The target was the DUF6385 domain-containing protein from Alicyclobacillus.

Target sequence: MTRPKIRARRSALIFLEQRYTVLATDEFVPLPLEDISHAVQYVYLIHNTGDADAQVFVQVGTDHESLADDLEGILTIRSNQTTVVTPLRFSKFVRLLYRCADPEKTTKLRIVFQAQILR

Starting minibinder sequence: DYVTFTIEIEDPAEQAAAYAKAYKEIEANGETLKDFVKRLLKRYAKENGLDDAYELIDYLDVFSETTLYNLAYELEKDFEEEENQ

The predicted pose of the binder on its target:
């Protein structure tokens, strides 16, 4: 025995961030679907770093084929505004969709998915 | 007491292409996505002398499929950048 292993239990909690930098155009584009089965808490933080308004909404569901729009509906995020979105409905899967509100413009978003995950 | 993971994704189109490539490699090797990410983490830990990376293997069971692909993408991007130096 070289050294005793003292762990009966590892740290059970992970803070996960997934940071996306995206260009918002005139059509809604989904971020990849997230399985939140192991998340005790999660949010989307969206910062509009561009010059035009952005629109976002959240979908929740049981799988890729069974997604419904969250009750908050479409939210507008103005230039230089940061907003926090957490879906009102409880479900296993979640994704954020984003676009530029003006079909003749684009804008840039930094979107952060943050989750506290229990192992 | 938190273990923190931060993953940066900058180009969704490049990321989608990387996911498709990873999927083909996983299928060709007859492995799972978790096995693929585990192999990449072991390589990363070995090449960088990072024992902390081995600890991440224990957390893979609770990561979403999206997170596993994002992690694979970041690891493969890191390997490619090192090979080009």
């Amino acid at each position: 025995m070289t050294r005793p292993k003292i762990r009966a239990r590892r740290s059970a909690l992970i803070f996960l961030e997934q940071r996306y930098t995206v260009l918002a155009t005139d059509e809604f584009v989904p971020l990849p679907l997230e399985d939140i089965s192991h998340a005790v808490q999660y949010v989307y933080l969206i910062h509009n770093t561009g010059d035009a308004d952005a629109q976002v909404f959240v979908q929740v569901g049981t799988d890729h084929e069974s997604l419904a729009d969250d009750l908050e509906g479409i939210l507008t995020i103005r230039s230089n505004q940061t907003t926090v979105v957490t879906p009102l409905r409880f479900s296993k899967f979640v994704r954020l969709l984003y676009r530029c509100a003006d079909p003749e413009k684009t804008t840039k978003l930094r979107i952060v998915f943050q989750a506290q995950i229990l192992r | 007491d938190y273990v923190t993971f931060t993953i940066e994704i900058e180009d969704p189109a490049e990321q989608a292409a990387a996911y498709a490539k990873a999927y083909k490699e996983i299928e060709a090797n007859g492995e799972t996505l978790k096995d693929f990410v585990k192999r990449l983490l072991k390589r990363y830990a070995k090449e960088n002398g990072l024992d902390d990376a081995y600890e991440l293997i224990d957390y893979l069971d609770v990561f979403s499929e999206t997170t596993l692909y994002n992690l694979a993408y970041e690891l493969e991007k890191d390997f490619e950048e090192e090979e080009n130096q």

All structures and outcomes here were computed, not measured by experiment.

## Step 1: Position 5

With asparagine in place of Phe5, on the binder's strand, binding was predicted to weaken. Phe5 had made backbone hydrogen bonds to target Phe15 and Glu17 and rested against Leu16. The variant could not be placed reliably, but a polar amide probably made a poor partner for that leucine. The starting sequence remained the working design.

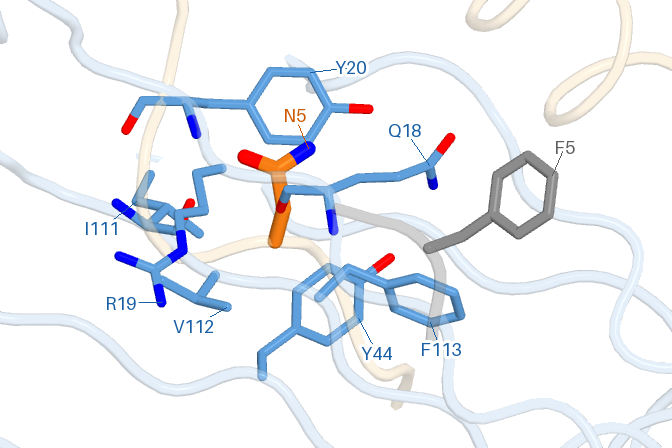
Asparagine (orange) in place of Phe5 (gray), overlaid on the earlier pose, with target residues including Gln18, Arg19 and Tyr20 in blue. Here and below, any dashes link polar atoms that lie close in one sampled model; some don't hold up in repeat predictions, and the text doesn't count them.

## Step 2: Position 5

Leucine in place of Phe5 was predicted to strengthen binding, and was kept. It preserved both the backbone pairing and the packing on target Leu16, although binder Glu8 lost its salt bridge to target Arg19. No new contact explained the gain; perhaps a smaller hydrophobic side chain fitted more easily.

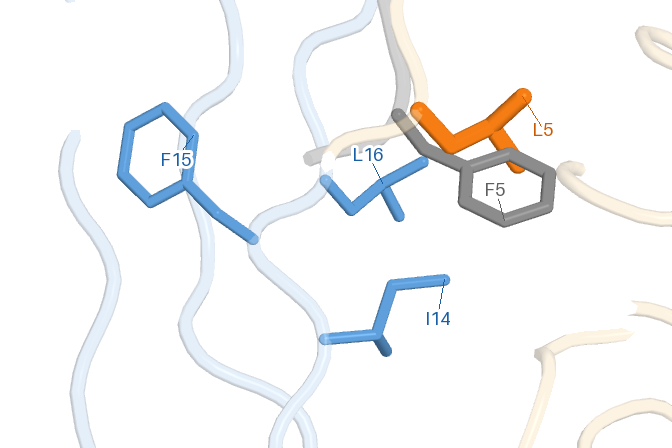
Leucine in place of Phe5, beside target Ile14, Phe15 and Leu16.

## Step 3: Positions 58 and 64

For glutamate in place of Asp58 in helix 3 and proline in place of Ser64 in the following loop, the computed verdict was detrimental. Asp58 had only grazed target Arg119, whereas Ser64 had hydrogen-bonded to target Glu34 and packed against Asp35. Proline cannot donate a hydrogen bond, which made it the likelier culprit, but the pair gave no dependable model and was dropped.

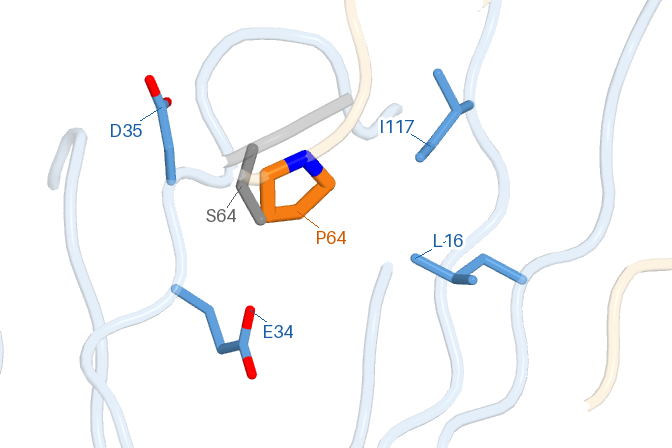
Proline in place of Ser64, with target Leu16, Glu34, Asp35 and Ile117.

## Step 4: Positions 6, 12 and 74

With asparagine in place of Thr6, leucine in place of Pro12 and serine in place of Glu74, predicted affinity increased, and all three were kept. In helix 1, Pro12 had scarcely reached the target, while Leu12 settled against its hydrophobic Tyr20, Val22, Leu31 and Pro32. In helix 4, Ser74 bonded to the backbone of target Thr2 and touched Pro4, where glutamate had made no lasting contact. On the strand, Asn6 traded contacts with target Glu17 for a backbone bond to Lys5, and the binder's Glu8 salt bridge returned. Covering the hydrophobic patch plausibly helped, though no substitution was isolated.

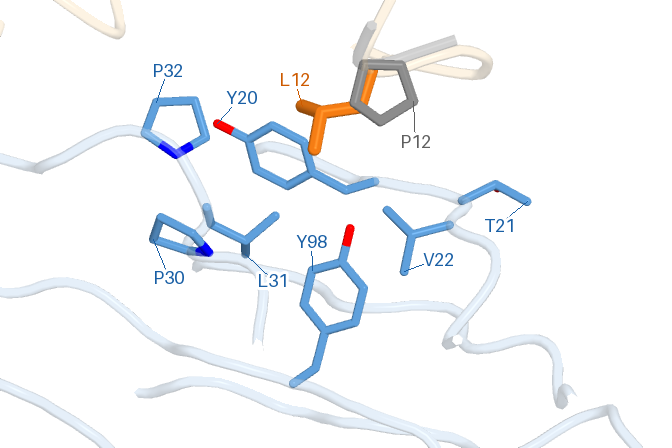
Leucine in place of Pro12, with target Tyr20, Val22, Leu31 and Pro32.

## Step 5: Positions 8 and 64

Lysine in place of Glu8 and aspartate in place of Ser64 seemed strongly unfavorable in the prediction, and neither was kept. Glu8 had paired with target Arg19, and Ser64 with target Glu34. Each substitution put a like charge beside the former partner, so repulsion was a reasonable inference, although no reliable complex emerged to show it.

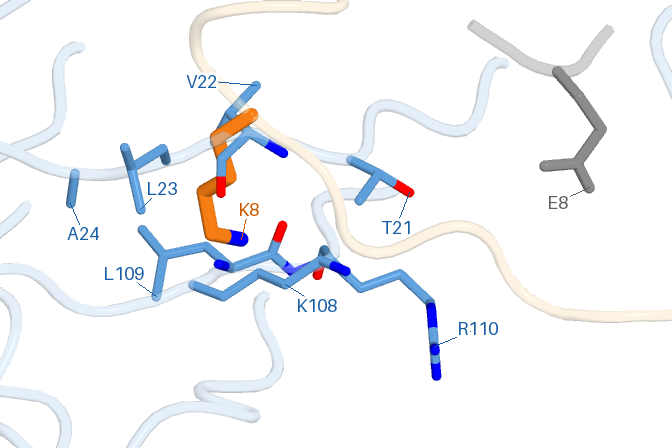
Lysine in place of Glu8, overlaid on the earlier pose, with target Thr21, Lys108 and Arg110.

## Step 6: Positions 1 and 6

When glycine was put in place of Asp1 and threonine in place of Asn6, binding was expected to strengthen, and both joined the working design. The N-terminal aspartate had formed a salt bridge with target Arg9 and a backbone bond to Ser11; glycine merely brushed that serine. Thr6 lay against target Glu17, where Asn6 had bonded to the backbone of target Lys5. These changes, mostly losses, did not explain the improvement.

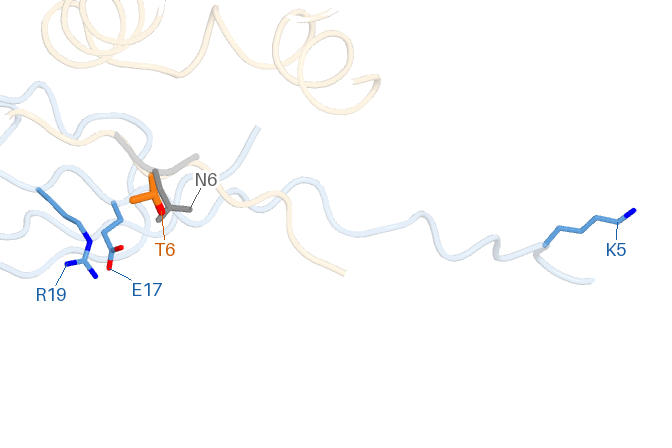
Threonine in place of Asn6, with target Lys5, Glu17 and Arg19.

## Step 7: Position 70

Lysine in place of Asn70, in helix 4, was predicted to weaken binding greatly, so asparagine stayed. Lysine retained the hydrogen bonds to target Gln18 and Tyr20, even adding packing on Pro32 and a salt bridge to Glu34. However, binder Ser64 lost its bond to that same glutamate, and binder Thr66 and Val62 came off target Pro32 and His38. The long side chain apparently gained its contacts at its neighbors' expense.

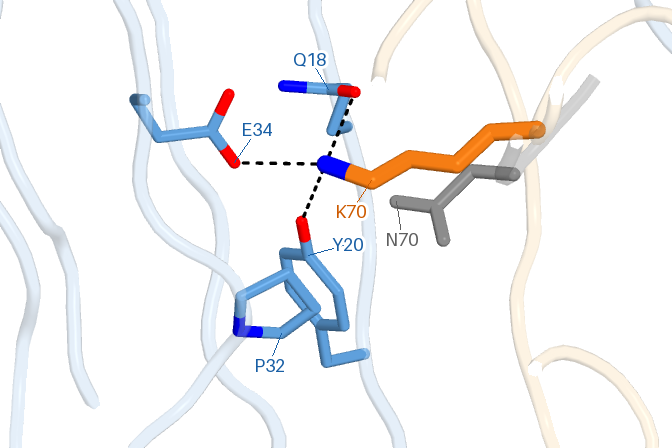
Lysine in place of Asn70, with target Gln18, Tyr20, Pro32 and Glu34.

## Step 8: Position 5

For valine in place of Leu5, the computed effect was inconsequential, and leucine stayed. Valine made the same backbone bonds and still met target Leu16, although binder Val3 slipped off target Ile14. Either modest aliphatic side chain seemed to serve.

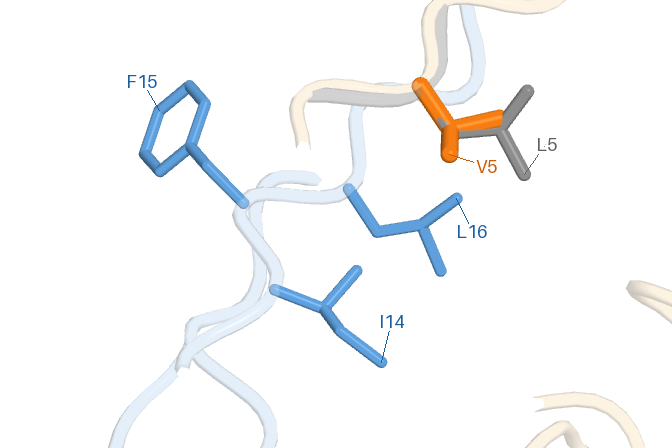
Valine in place of Leu5, beside target Ile14, Phe15 and Leu16.

## Step 9: Position 55

With isoleucine in place of Glu55, in helix 3, predicted affinity increased, and the substitution was kept. Glutamate had held no stable contact, whereas isoleucine sat against target Ala8. Binder Tyr2, Asn48 and Asp58 also gained bonds to target Arg9, Arg3 and Arg10, respectively. A nonpolar partner for the alanine may have helped settle the target's N-terminal segment against the binder.

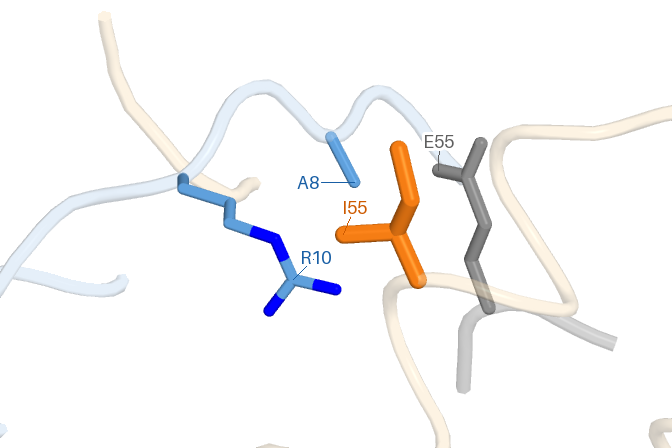
Isoleucine in place of Glu55, with target Ala8 and Arg10.

## Step 10: Positions 5, 6, 67 and 81

Tyrosine in place of both Leu5 and Thr6, glutamate in place of Thr67 and isoleucine in place of Glu81 appeared highly unfavorable to modelled binding, and were discarded. Leu5 and Thr67 had both packed against target Leu16, and Thr6 against target Glu17 and Arg19. In helix 4, Thr67 and Glu81 had hydrogen-bonded to target Gln18 and Thr2. Bulk or charge around that target leucine may have hurt, but without a trustworthy model the cause stayed open.

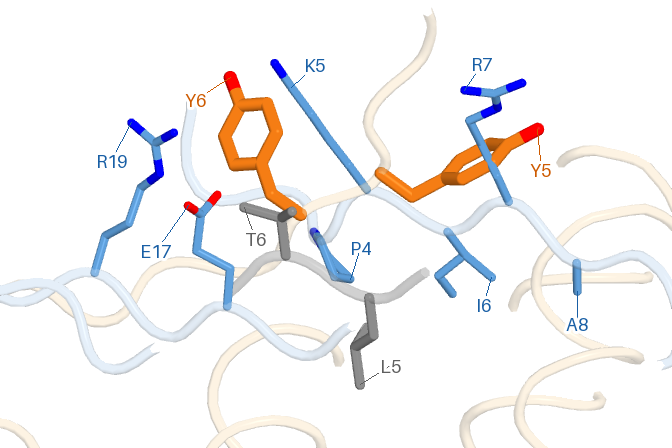
Tyrosines in place of Leu5 and Thr6, overlaid on the earlier pose, with target Pro4 to Ala8, Glu17 and Arg19.

## Step 11: Positions 4, 5 and 12

With valine in place of Thr4, phenylalanine in place of Leu5 and proline in place of Leu12, binding was expected to weaken sharply, and none was kept. Both strand positions held their backbone bonds, and Phe5 additionally reached target Ile6. Pro12 touched only target Val22, giving up Tyr20 and Pro32, while binder Tyr2 lost its bond to target Arg9. Uncovering the hydrophobic patch probably contributed, as may the return to phenylalanine.

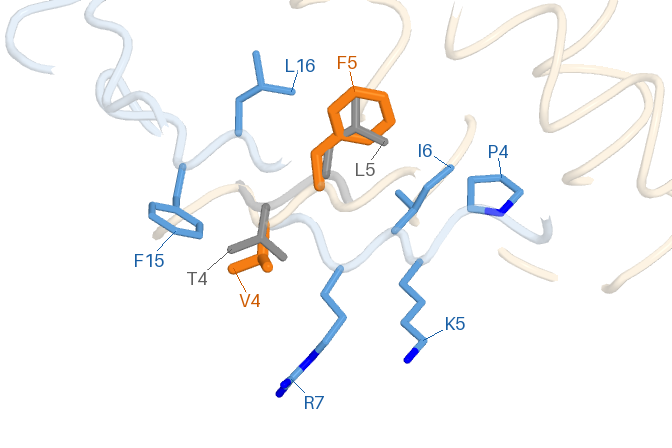
Phenylalanine in place of Leu5 and valine in place of Thr4, with target Ile6, Arg7, Phe15 and Leu16.

## Step 12: Position 59

Leucine in place of Tyr59, in helix 3, greatly weakened predicted binding, so tyrosine stayed. Leucine still lay against target Ile14 and Arg119 but could not replace tyrosine's hydrogen bond to the target Ser11 backbone. Binder Asp52 and Asp58 also lost contacts with target Arg7 and Arg10. The site seemed to need tyrosine's reach and hydroxyl as well as its hydrophobic surface.

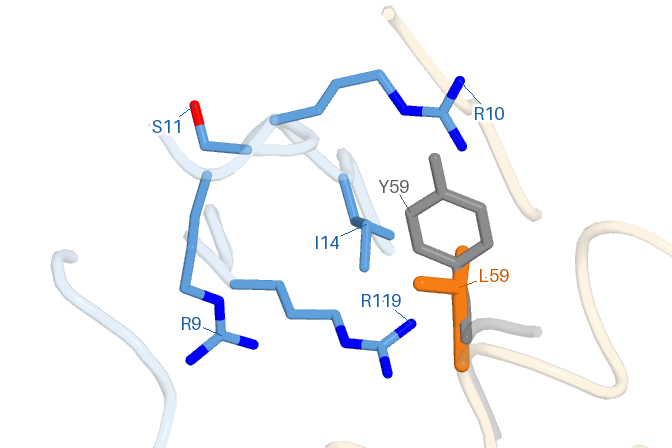
Leucine in place of Tyr59, with target Ser11, Ile14 and Arg119.

## Step 13: Positions 5, 8, 41 and 55

For arginine in place of Leu5, tyrosine in place of Glu8, tyrosine in place of Leu41 and methionine in place of Ile55, the computed verdict was severely detrimental. Leu5 and Ile55 had made nonpolar contacts with target Leu16 and Ala8, Glu8 had bridged to target Arg19 and Arg110, and Leu41 in helix 2 had just grazed target Ile6. No convincing complex formed, leaving the charge at position 5 and the missing salt bridges as suspects only. The working design was unchanged.

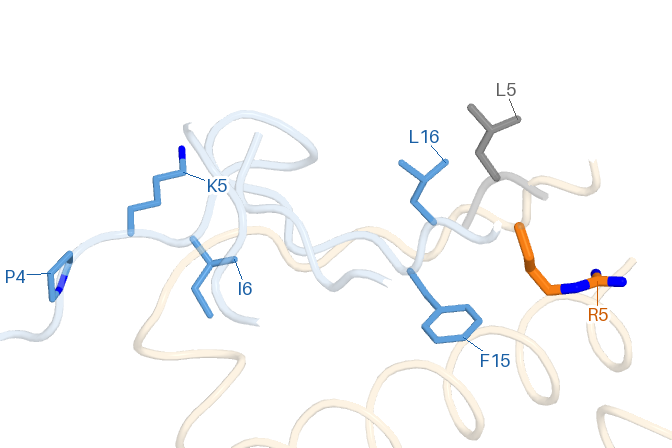
Arginine in place of Leu5, with target Ile6, Phe15 and Leu16.

## Step 14: Position 52

With valine in place of Asp52, in helix 3, predicted affinity decreased, and aspartate stayed. It had rested against target Arg7 and Ala8 and hydrogen-bonded to the alanine's backbone. Valine held no lasting contact, and binder Gly1 and Tyr2 lost their backbone bonds to target Ser11 and Arg9. The carboxylate probably helped pin this stretch of the target.

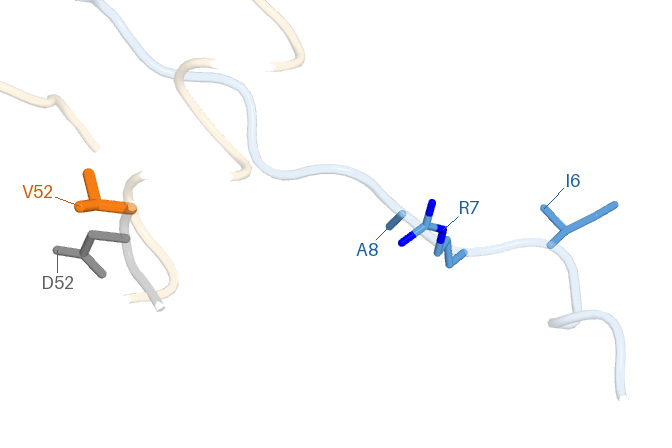
Valine in place of Asp52, with target Ile6, Arg7 and Ala8.

## Step 15: Positions 9 and 48

Phenylalanine in place of Ile9 and lysine in place of Asn48 seemed very unfavorable to predicted binding, and were dropped. On the strand, Phe9 preserved the backbone bonds to target Arg19 and Thr21 and the packing against Tyr20. In helix 2, Lys48 lost asparagine's bond to target Arg3, and binder Glu8 and Glu82 lost salt bridges to target Arg19 and Arg3. Either crowding by the ring or lysine's repulsion of the arginine could have been responsible.

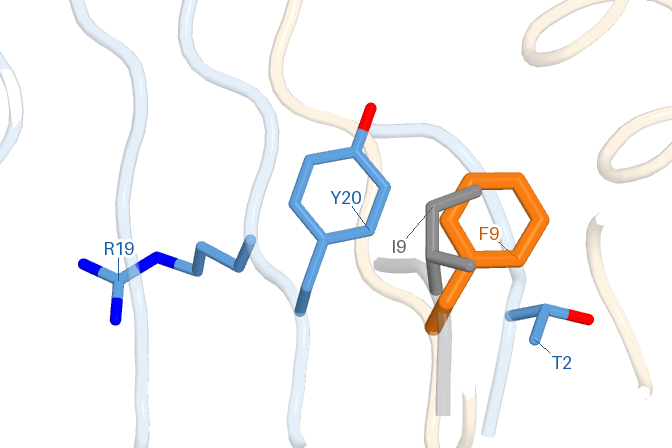
Phenylalanine in place of Ile9, with target Thr2, Arg19 and Tyr20.

## Step 16: Positions 4, 44 and 74

When leucine was put in place of Thr4, valine in place of Tyr44 and glutamate in place of Ser74, binding was expected to weaken greatly, and the set was rejected. Tyr44 in helix 2 and Ser74 in helix 4 had together held target Thr2, Arg3 and Pro4; neither replacement did. The binder shifted, and Leu4 met target Phe15 without threonine's backbone bond to target Arg7. Releasing the target's N-terminus was a plausible cause.

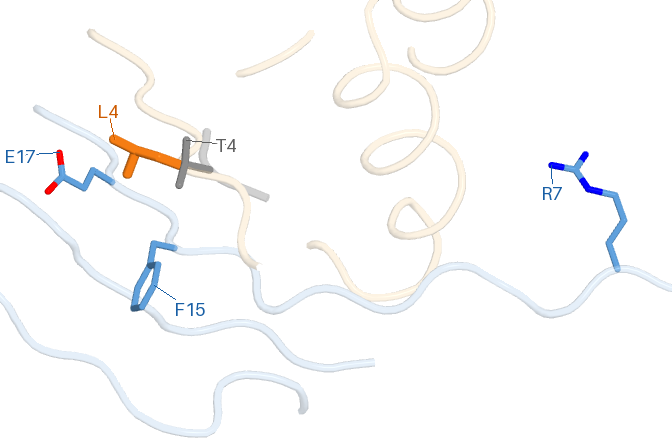
Leucine in place of Thr4, with target Arg7, Phe15 and Glu17.

## Step 17: Positions 4, 12, 21 and 50

Leucine in place of Thr4, methionine in place of Leu12, arginine in place of Lys21 and aspartate in place of Leu50 strengthened predicted binding, and all were kept. This time Leu4 retained the backbone bond to target Arg7 while packing against both Arg7 and Phe15. Met12 covered the same patch as leucine, and positions 21 and 50 had no stable target contact before or after. The added packing may have helped, though it was not isolated; at least Leu4 was tolerated with binder Tyr44 and Ser74 intact.

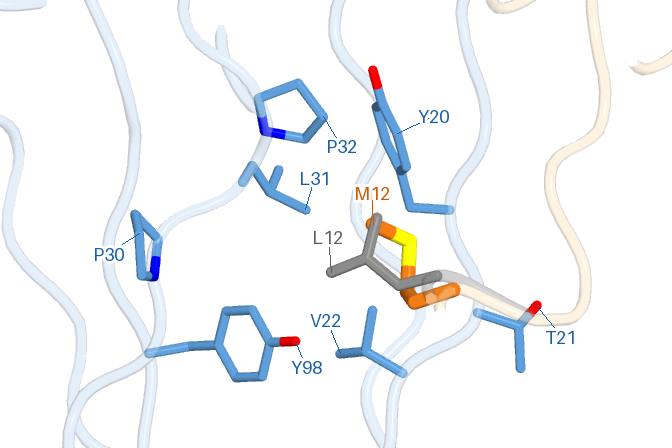
Methionine in place of Leu12, with target Tyr20, Val22 and Pro32.

## Step 18: Positions 2 and 3

For leucine in place of Tyr2 and asparagine in place of Val3, where the binder's strand began, the computed verdict was detrimental, and neither was kept. Leu2 lost tyrosine's backbone bond to target Arg9 and its packing on Phe15. Asn3 still paired with target Phe15 but gave up valine's contacts with target Ala8, Leu13 and Ile14. This end of the strand probably depended on side-chain packing to stay paired.

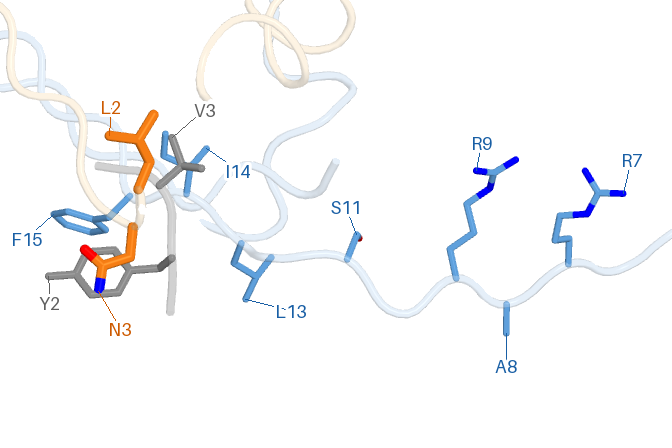
Asparagine in place of Val3 and leucine in place of Tyr2, with target Ala8, Arg9, Leu13, Ile14 and Phe15.

## Step 19: Positions 6, 44, 71 and 81

With lysine in place of Thr6, glutamine in place of Tyr44, isoleucine in place of Leu71 and serine in place of Glu81, predicted affinity decreased, and none was kept. Lys6 still touched target Glu17 but lost the backbone bond to target Lys5. The other three gave up, respectively, target Arg3, Pro4 and a glancing contact with Thr2, and the binder shifted. As in step 16, a looser hold on the target's N-terminus seemed the likely reason.

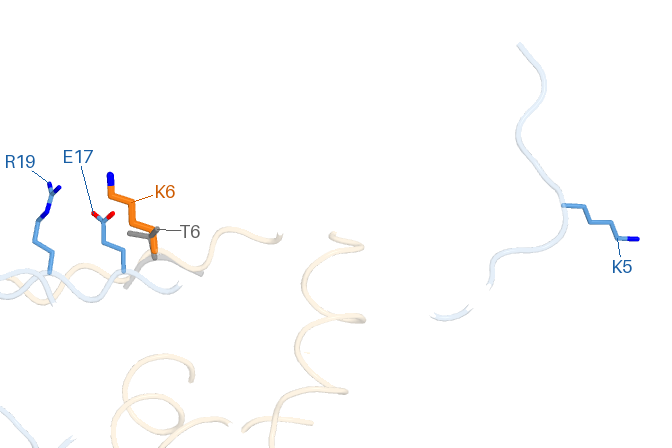
Lysine in place of Thr6, with target Lys5, Glu17 and Arg19.

## What the target wanted from a binder

The best design came from step 17. It was predicted to bind far better than the start, with a confidently modelled interface, and differed from it by Gly1, Leu4, Leu5, Met12, Arg21, Asp50, Ile55 and Ser74.

Final sequence: GYVLLTIEIEDMAEQAAAYARAYKEIEANGETLKDFVKRLLKRYAKENGDDDAYILIDYLDVFSETTLYNLAYSLEKDFEEEENQ

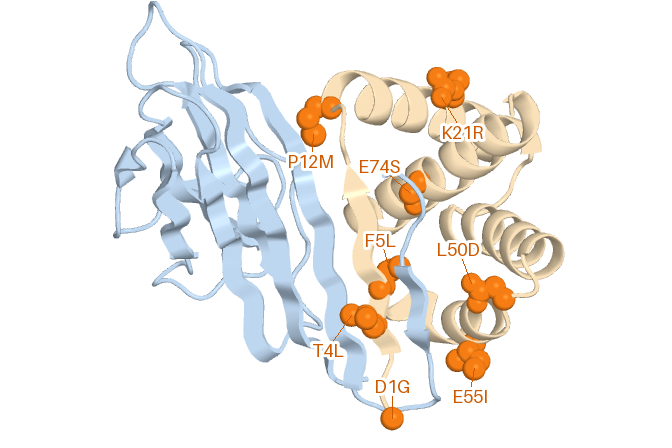
The final complex, with the target pale blue, the binder pale orange and side chains that differ from the start as orange spheres.

The predictions favored a binder strand, positions 3 to 9, paired with target Leu13 to Thr21 and also with target Lys5 and Arg7. They favored aliphatic side chains at binder positions 3, 4, 5 and 9, glutamate at 8 facing target Arg19, and leucine or methionine at 12 over target Tyr20, Val22 and Pro32.

On the binder's helices, single substitutions supported Asp52, Ile55, Tyr59 and Asn70: three well-placed hydrogen-bonding groups and a nonpolar partner for target Ala8. Grouped substitutions suggested, less firmly, keeping binder Ser64 beside target Glu34, and binder Tyr44, Asn48, Leu71 and Ser74 around the target's N-terminus.

The predictions disfavored polar or aromatic residues at binder position 5, lysine at 70, and combinations that set like charges beside target Arg3, Arg19 or Glu34. They also disfavored combinations that let go of the target's first few residues.